The target is a BON domain-containing protein from Paraburkholderia: MTEASGGMTAPINPKDNFALRRRVYAAIAQHKEINAGNISVVVKRGVVTLDGTVADASQVGEATEITKGVPGVTSVTNRLTVKKPFGSQ
The binder is a nanobody, numbered, like the target, straight along the chain shown, and it starts as: QVQLQESGGGLVQAGGSLRLSCAVSGSTLIIDMMGWYRQAPGKQREFVASIFLDGVPIYRDSVKGRFTISRDNAKNTVYLQMNSLKPEDTAVYYCNAWLRTGDGDPFGGSYWGQGTQVTVSS

The predicted pose of the binder on its target:
């Protein structure tokens, strides 16, 4: 059973996924405390999956909230883990 | 093996210019996004600029108007033209690339170069 009210009538368009992915990446990348180069952004039908690493546990939530605020995002699946940079404690 | 080779760093006086280059080799995947990050001593690595396969650029606000990112897809090379350099631009600049399959999903991994030093003296 679909979870949506049968409203999945729009075609899946890879360019729409690319545009949303770019908007999400740009939003995260403006935050200097977050290394967006270590975050994978996957977009399907407005559902965004964040995978990869961040420097500390607070950034997991921060990246999620930033992503939720991007126009076109309907939900966020968070798969981020905490990994300190090489040579850190 | 995927390799990213940066070049073009150096010592320059404030107000000067440098052009960084980064070539990506060793991959059959699509190089979806290429970009530059920088790290000054004692600071976190921070985003500078990136450019998508279709040529759409993204810049950190503090470098807009001074830096220009471009890419040559035939050479799998990204460039960063840095004008009006300031001492606060001093950092190691790292090339970053995201690779993907032809299905449009951005998988294939994120890769980093070894970095090139940019030093801007006053």
């Amino acid at each position: 059973m679909t979870e949506a009210s049968g409203g999945m009538t729009a075609p899946i368009n890879p360019k729409d996924n690319f545009a949303l992915r770019r908007r999400v990446y740009a939003a995260i990348a403006q935050h200097k405390e977050i290394n967006a180069g270590n975050i994978s952004v996957v977009v399907k039908r407005g559902v965004v999956t964040l995978d990869g690493t961040v420097a500390d546990a607070s950034q997991v939530g921060e990246a999620t909230e930033i992503t939720k605020g991007v126009p076109g995002v309907t939900s966020v699946t968070n798969r981020l883990t905490v990994k300190k940079p090489f040579g850190s404690q | 093996q995927v390799q990213l080779q940066e070049s073009g760093g150096g010592l320059v006086q404030a107000g000067g210019s440098l052009r960084l280059s980064c070539a990506v080799s060793g991959s059959t995947l699509i190089i979806d996004m290429m970009g530059w990050y920088r790290q000054a001593p004692g600071k976190q690595r921070e985003f500078v600029a990136s450019i998508f396969l279709d040529g759409v650029p993204i810049y950190r606000d503090s470098v807009k108007g001074r830096f220009t990112i471009s890419r040559d897809n035939a050479k799998n090379t990204v460039y960063l033209q840095m004008n009006s350099l300031k001492p606060e631009d001093t950092a190691v600049y790292y090339c970053n690339a995201w690779l993907r399959t032809g299905d449009g999903d951005p998988f294939g991994g994120s890769y980093w170069g070894q970095g090139t030093q940019v030093t801007v003296s006053s």
Every structure and every outcome below is computed: each verdict is a predicted change in binding, and none has been measured.

## Trial 1: M33I + V56G

Should M33I + V56G, one swap in CDR1 and one in CDR2, be considered a gain-of-binding variant of the starting design?

No, binding is predicted to be neutral, so the starting design remains the working design. The binder's M33 rests against the target's Y25, and I33 does the same. V56 lies against the target's R22, while G56 hardly reaches it. One greasy side chain replaces another at 33, which may be why little changes there, and the contact lost at 56 seems to matter little.

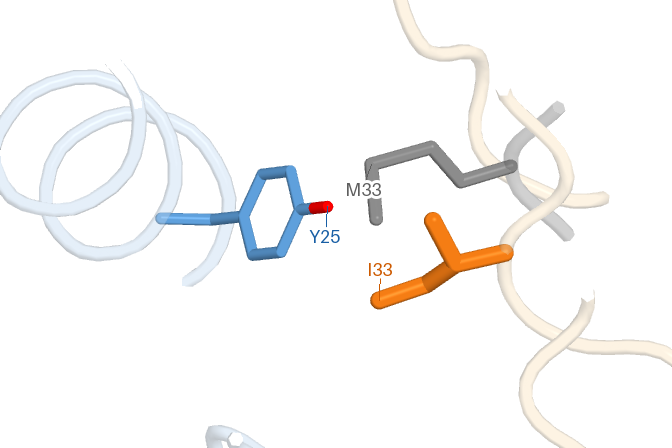
M33I beside the target's Y25, with the old side chain in gray, the new one in orange and the target in blue. Dashes in these pictures mark polar contacts in a single prediction; the discussion ignores those that don't recur across predictions.

## Trial 2: M33I + W98I

Could you give me your best estimate of whether M33I + W98I, which brings back the CDR1 swap and adds one in CDR3, strengthens, weakens or preserves binding to the target?

Strengthens, by this prediction, and by a large margin over the starting design. Both swaps are carried forward. I33 still rests against Y25. W98 covers the target's G37, N38, I39 and S40, whereas I98 touches Y25, G37 and S40. Nearby, the binder's N96 now hydrogen-bonds to the backbone of G37 and F107 meets G52, although R100 ends up near R21, a like charge. The smaller isoleucine may let its neighbors settle closer. M33I made no visible difference in trial 1, which points toward W98I, but neither swap was tested alone.

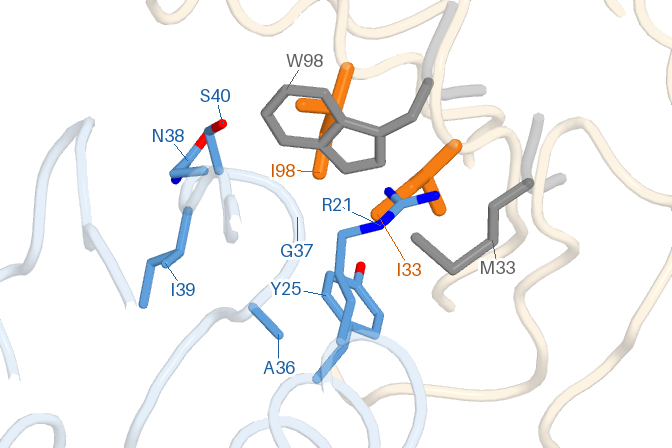
W98I and M33I, with the target's R21, Y25, A36, G37, N38, I39 and S40.

## Trial 3: I33V + D54S + I98V + G104I

Good or bad for binding: I33V + D54S + I98V + G104I, spread over all three CDRs?

Bad, according to the prediction, and far worse than the working design, which stays as it was. Before the swaps, I33 rests against Y25, D54 forms a salt bridge with the target's R22, I98 touches Y25, G37 and S40, and G104 only grazes V42 and K44. Afterward the model finds no arrangement it can trust, so the new contacts can't be read. Serine has no charge to pair with R22, which may contribute, but the four swaps can't be separated.

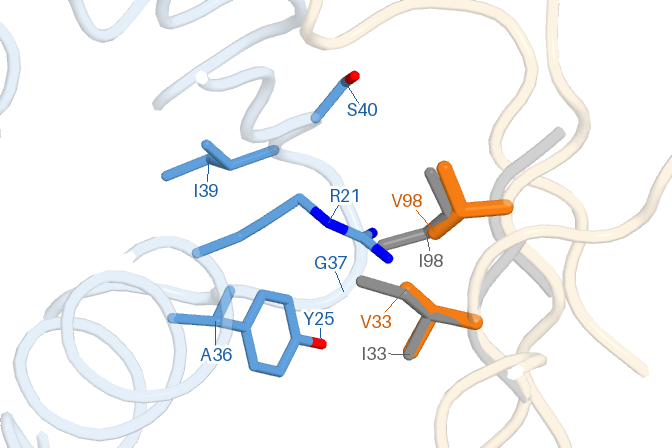
I98V and I33V, laid onto the earlier design's pose, near the target's R21, Y25, A36, G37, I39 and S40.

## Trial 4: I98V + F107L

Does I98V + F107L, a pair of CDR3 swaps, reduce the binder's affinity for the target?

Yes, affinity is predicted to fall far below that of the working design, which is kept. V98 holds on to S40 but loses Y25 and G37. F107 lies against the target's S40, D51 and G52, while L107 only brushes D51. The binder's Y37 gains contact with N35, and P106 with V42, without making up the difference. Both new side chains are smaller, so the likely problem is lost contact surface, though the pair can't be split.

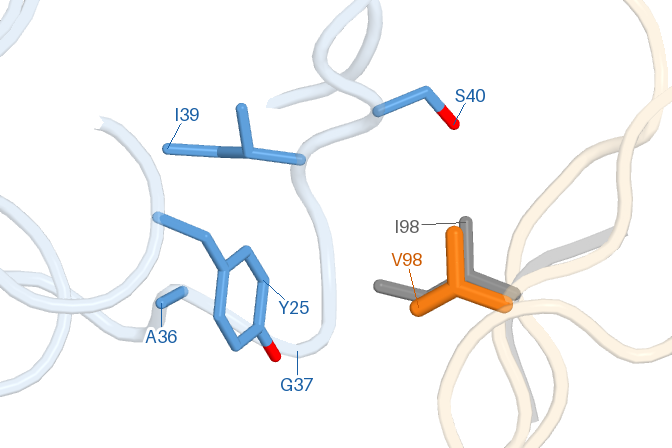
I98V, with the target's Y25, A36, G37, I39 and S40.

## Trial 5: D54M + I58T + N96Q + F107K

Should D54M + I58T + N96Q + F107K, two swaps in CDR2 and two in CDR3, be considered a gain-of-binding variant?

No, it is predicted to lose binding heavily, and the working design stands. Four contacts are at stake: D54's salt bridge with R22, I58's packing against Y25 and A26, N96's hydrogen bond to the backbone of G37, and F107's place against S40, D51 and G52. The model offers no reliable pose for the variant, so their fate is unknown. Methionine can't replace a charge, which is one plausible cause among four.

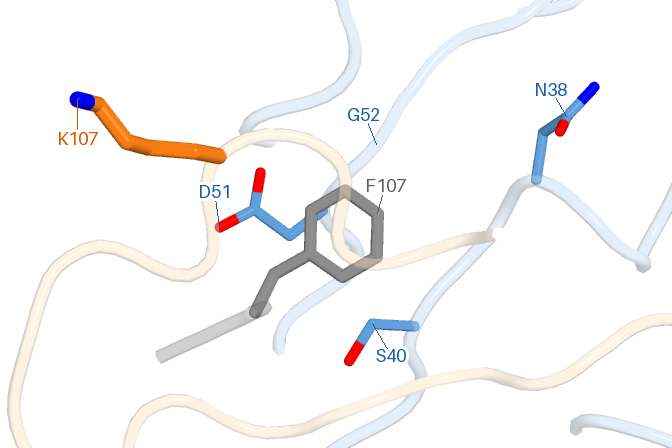
F107K, laid onto the earlier design's pose, near the target's N38, S40, D51 and G52.

## Trial 6: V56L + G102S + G104T + S110A

Could you give me your best estimate of whether V56L + G102S + G104T + S110A, one CDR2 swap and three in CDR3, strengthens, weakens or preserves binding?

Preserves it, by this prediction: the variant ranks about level with the working design, which is retained. L56 lies against R22 just as V56 did. Position 102 has no steady contact either way, and T104 loses only a faint touch on V42 and K44. S110 hydrogen-bonds to the target's N38; A110 can't, but still rests against it. P106 also picks up V42. That hydrogen bond may be dispensable here, unless another swap hides its cost.

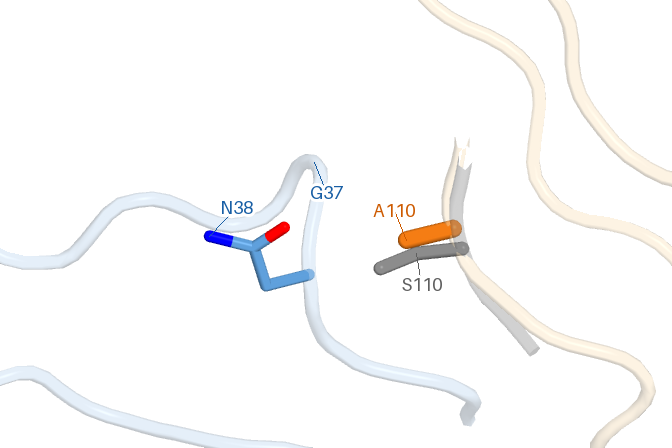
S110A, with the target's G37 and N38.

## Trial 7: D32N + V56L + I58V + S110N

Good or bad for binding: D32N + V56L + I58V + S110N, with swaps in all three CDRs?

Bad, the prediction says, by a wide margin, and the working design doesn't change. D32 in CDR1 forms a salt bridge with the target's R21, and I58 in CDR2 rests against Y25 and A26. V56 touches R22, and S110 hydrogen-bonds to N38. The variant's pose is too uncertain to show what replaces them. Asparagine lacks aspartate's charge, so losing the R21 pairing is a reasonable suspect. V56L was harmless in trial 6, but the other three swaps remain tangled together.

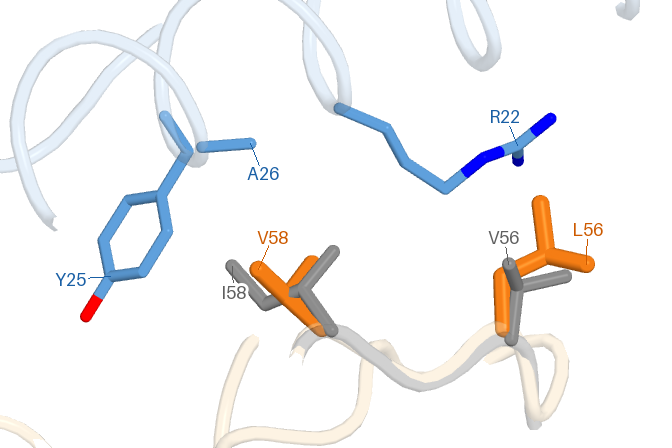
I58V and V56L, laid onto the earlier design's pose, near the target's R22, Y25 and A26.

## Trial 8: D54W + I98M + G104W + F107Y

Does D54W + I98M + G104W + F107Y, one CDR2 swap and three in CDR3, reduce the binder's affinity for the target?

Yes, affinity is predicted to drop far below the working design's, so nothing is carried forward. D54 pairs with R22, I98 touches Y25, G37 and S40, F107 covers S40, D51 and G52, and G104 makes only slight contact with V42 and K44. Again, no dependable pose emerges. Two tryptophans add a lot of bulk, and one of them also removes a charge. Either could disturb the fit, but the contacts can't say which swap does the harm.

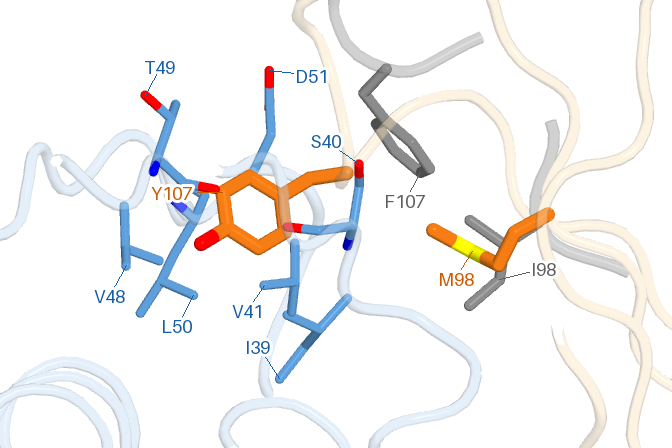
F107Y and I98M, laid onto the earlier design's pose, near the target's I39, S40, V41, V48, T49, L50 and D51.

## Trial 9: I33V + F52P

Should I33V + F52P, one swap in CDR1 and one in CDR2, be considered a gain-of-binding variant?

No, a large loss of binding is predicted, and the working design holds its place. F52 spreads over the target's R21, R22 and Y25, while I33 rests against Y25. The model can't place the variant with confidence. Proline has no aromatic ring to cover those target residues, which probably hurts, but I33V came along with it and may share the blame.

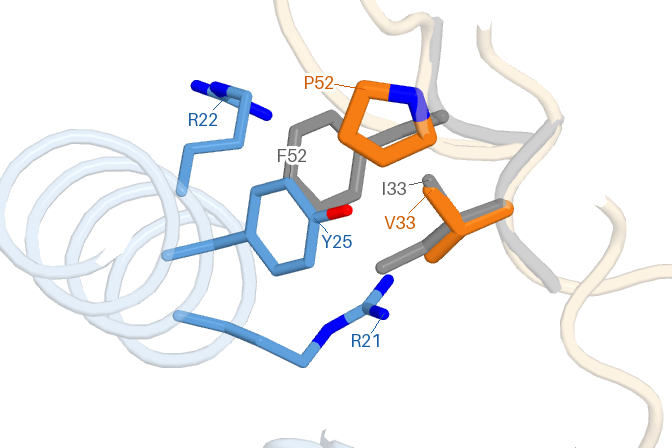
F52P and I33V, laid onto the earlier design's pose, near the target's R21, R22 and Y25.

## Trial 10: V56G + P106A

Could you give me your best estimate of whether V56G + P106A, one swap in CDR2 and one in CDR3, strengthens, weakens or preserves binding?

Strengthens, by this prediction: the variant ranks better than the working design and takes its place, with G56 and A106 carried forward. G56 hardly reaches R22, but the binder's I58 now touches that arginine. D105 forms a salt bridge with the target's K44, and S110 rests against N38. Position 106 has no steady contact before or after. Trimming 56 may make room for I58 at R22; what P106A contributes isn't clear from the contacts.

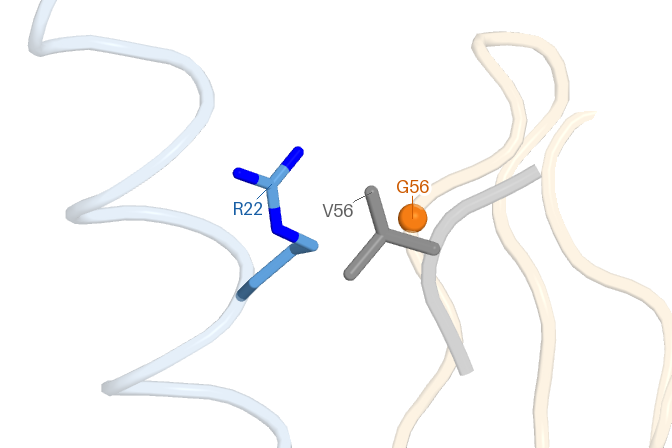
V56G beside the target's R22.

## Trial 11: S50L + N96T

Good or bad for binding: S50L + N96T, one swap in CDR2 and one in CDR3?

Bad, by prediction, and far worse than the working design, which is kept. N96 rests against G37 and hydrogen-bonds to its backbone; T96 only grazes it. S50 has a faint touch on Y25, and L50 an equally faint one on A29. Contacts from I98 to S40 and from D105 to K44 also vanish. Y37 gains N35 and a hydrogen bond to the backbone of A36, evidently not enough. Losing asparagine's amide may explain the missing bond to G37, though S50L could add to the damage.

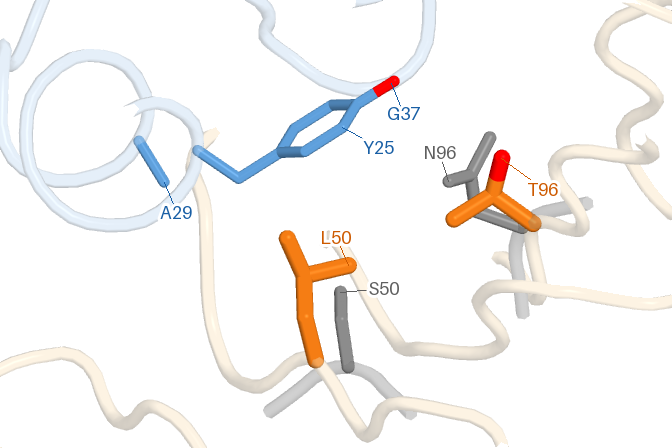
N96T and S50L, with the target's Y25, A29 and G37.

## Trial 12: I58L + S110V

Does I58L + S110V, one swap in CDR2 and one in CDR3, reduce the binder's affinity for the target?

Yes, affinity is predicted to decrease, a plain loss against the working design, which remains. L58 touches R22, Y25 and A26 exactly as I58 does. V110 still rests against N38 but can't keep serine's hydrogen bond to it. S50 gains a hydrogen bond to Y25, and D105 more contact with K44. Meanwhile, N96 no longer rests against G37, and I98 comes away from Y25 and G37. The bulkier valine may be disturbing the rest of CDR3, but I58L can't be ruled out.

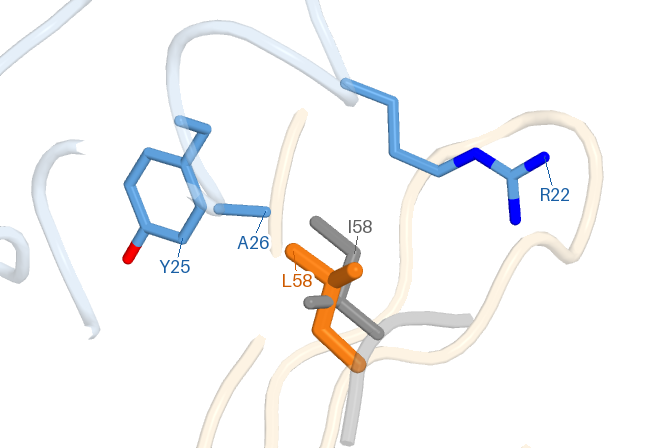
I58L, with the target's R22, Y25 and A26.

## Trial 13: F52D + Y59R

Should F52D + Y59R, a pair of CDR2 swaps, be considered a gain-of-binding variant?

No, it is predicted to lose binding, so the working design carries on unchanged. F52 covers R21, R22 and Y25. D52 gives that up for a salt bridge with R22. Y59 only grazes the target's Q30, and R59 has no steady contact. The new charge pair apparently doesn't repay the lost aromatic surface, although Y59R may play a part.

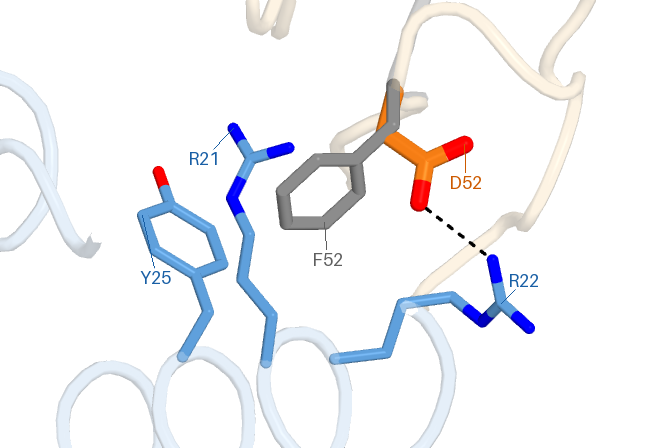
F52D, with the target's R21, R22 and Y25.

## Trial 14: S50K + D54Q

Could you give me your best estimate of whether S50K + D54Q, both in CDR2, strengthens, weakens or preserves binding?

Weakens, by this prediction, and heavily, which leaves the working design in place. K50 rests against Y25, where S50 made only faint contact. D54, by now just skimming F18 and R22, becomes a Q54 that skims F18 alone. The backbone of P57 gains a hydrogen bond to R22, and S110 trades its packing against N38 for a hydrogen bond to the backbone of G37. I98 loses Y25. Together the swaps add a positive charge and remove a negative one near the target's R21 and R22, a likely source of repulsion.

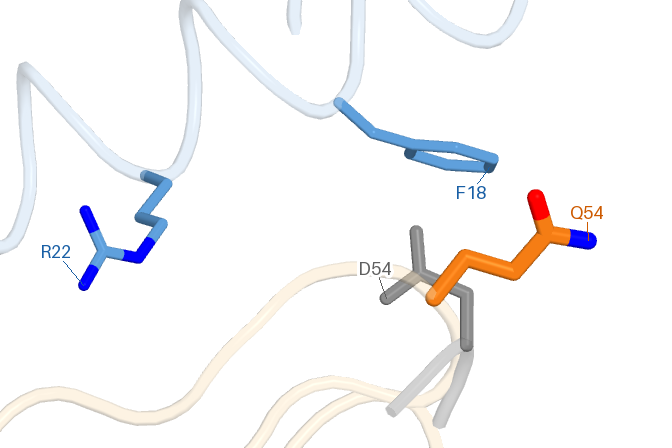
D54Q, with the target's F18 and R22.

## Trial 15: F52Y + L53R + G104T + S110A

Good or bad for binding: F52Y + L53R + G104T + S110A, two swaps in CDR2 and two in CDR3?

Good, by prediction: this ranks better than the working design and replaces it, so all four swaps are carried forward. Y52 still covers R21 and R22, though no longer Y25. Positions 53 and 104 have no steady contact before or after. A110 loses the hydrogen bond to N38 but stays against it. D54 now forms a salt bridge with R21, and I98 exchanges Y25 for I39. Tyrosine keeps the aromatic ring at 52, which fits the retained contacts. G104T and S110A sat in the neutral trial 6, but no single swap can claim the gain.

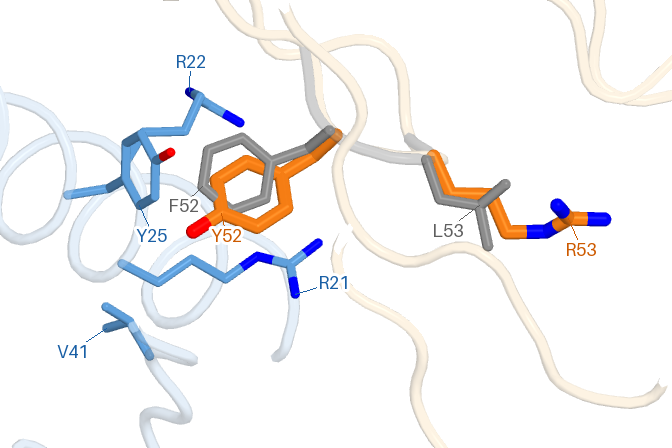
F52Y and L53R, with the target's R21, R22, Y25 and V41.

## Trial 16: D32Q + I98L

Does D32Q + I98L, one swap in CDR1 and one in CDR3, reduce the binder's affinity for the target?

Yes, a large decrease in affinity is predicted, and the working design stays. The whole binder shifts on the target. D32 had a salt bridge with R21; Q32 has no steady contact. I98 had G37, I39 and S40; L98 only grazes P71. The salt bridge between D105 and K44 goes too. Glutamine has no charge to hold R21, which may help loosen the original pose, but the leucine could be equally responsible.

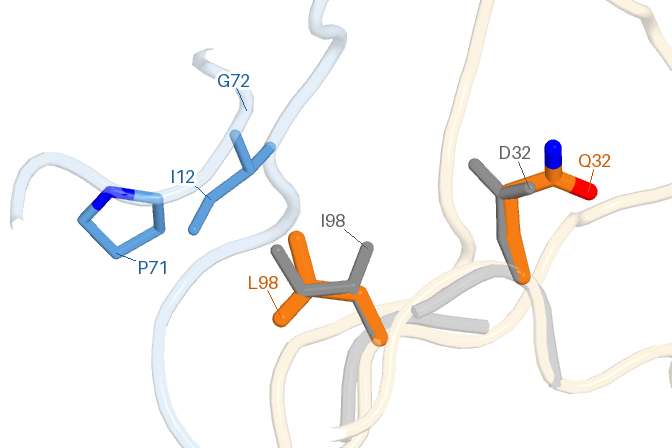
I98L and D32Q, with the old binder laid onto the new pose, near the target's I12, P71 and G72.

## Trial 17: I33W + D105M

Should I33W + D105M, one swap in CDR1 and one in CDR3, be considered a gain-of-binding variant?

No, it is predicted to lose much of its binding, and the working design is untouched. W33 actually touches more, reaching R21 as well as Y25. D105 rests against V42 and forms a salt bridge with K44, whereas M105 only brushes V42. I98 also loses I39. Uncharged methionine can't pair with K44, the clearest loss here, though the bulky tryptophan may also cost something.

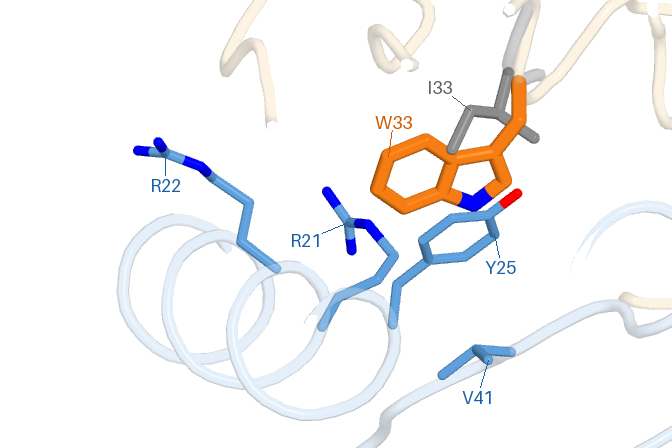
I33W, with the target's R21, R22, Y25 and V41.

## Trial 18: S50L + Y52W + N96M + I98W

Could you give me your best estimate of whether S50L + Y52W + N96M + I98W, two swaps in CDR2 and two in CDR3, strengthens, weakens or preserves binding?

Weakens, by this prediction, far below the working design. Y52 covers R21 and R22, N96 hydrogen-bonds to the backbone of G37, I98 touches G37, I39 and S40, and S50 barely meets Y25. No trustworthy pose shows what becomes of them. Methionine can't supply asparagine's hydrogen bond, a probable cost, but four swaps at once leave the blame shared.

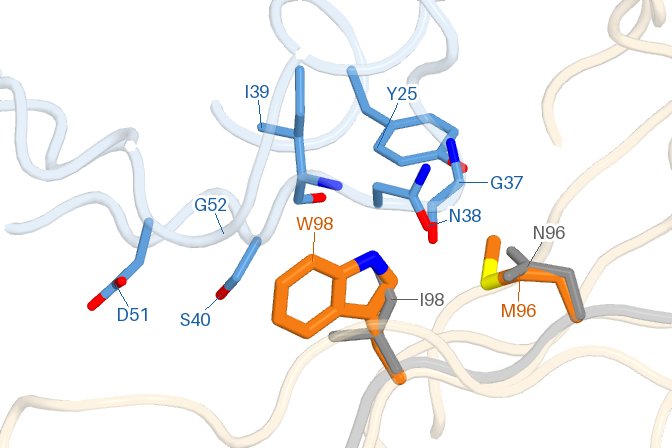
I98W and N96M, laid onto the earlier design's pose, near the target's Y25, G37, N38, I39, S40, D51 and G52.

## The final design

The best design overall is the one from trial 15, predicted to bind far better than the starting design: QVQLQESGGGLVQAGGSLRLSCAVSGSTLIIDIMGWYRQAPGKQREFVASIYRDGGPIYRDSVKGRFTISRDNAKNTVYLQMNSLKPEDTAVYYCNAILRTGDTDAFGGAYWGQGTQVTVSS

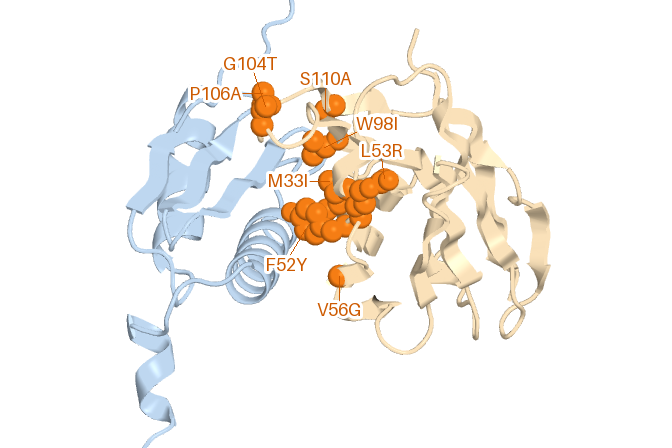
The whole final complex, with the target in pale blue, the binder in pale orange and the side chains that differ from the start as orange spheres.

## What this target wants from a binder

The predictions favor acids facing the target's basic residues. D32 pairs with R21, D54 with R22 or R21 depending on the design, and D105 with K44. Every variant that neutralized one of them fell, always alongside another swap.

Between those charges, they favor a close-fitting greasy and aromatic surface. Position 98 does best with isoleucine: valine, leucine, methionine and a return to tryptophan all sat in losing combinations. Position 52 wants an aromatic ring over R21 and R22. Phenylalanine and tyrosine serve, while aspartate, proline and tryptophan came with losses. Isoleucine at 58 and phenylalanine at 107 are also worth keeping, as no variant that replaced either one improved. At 33, methionine and isoleucine both suit Y25, while valine and tryptophan appeared only in losing company.

N96 reaches the backbone of G37, and glutamine, threonine and methionine all came with large losses. The framework's Y37, F47 and W112 also touch the target, but they were never varied, so the sensible course is to leave them alone.

Some positions are more forgiving. Position 56 accepts valine, leucine or glycine, and 110 accepts serine or alanine, while valine and asparagine there came with losses.

What to avoid, then, is removing the acids, shaving or overfilling position 98, and placing leucine or lysine at 50, with lysine adding positive charge close to the arginines. Since most swaps were tested in groups, these are leanings to test one at a time, not settled rules.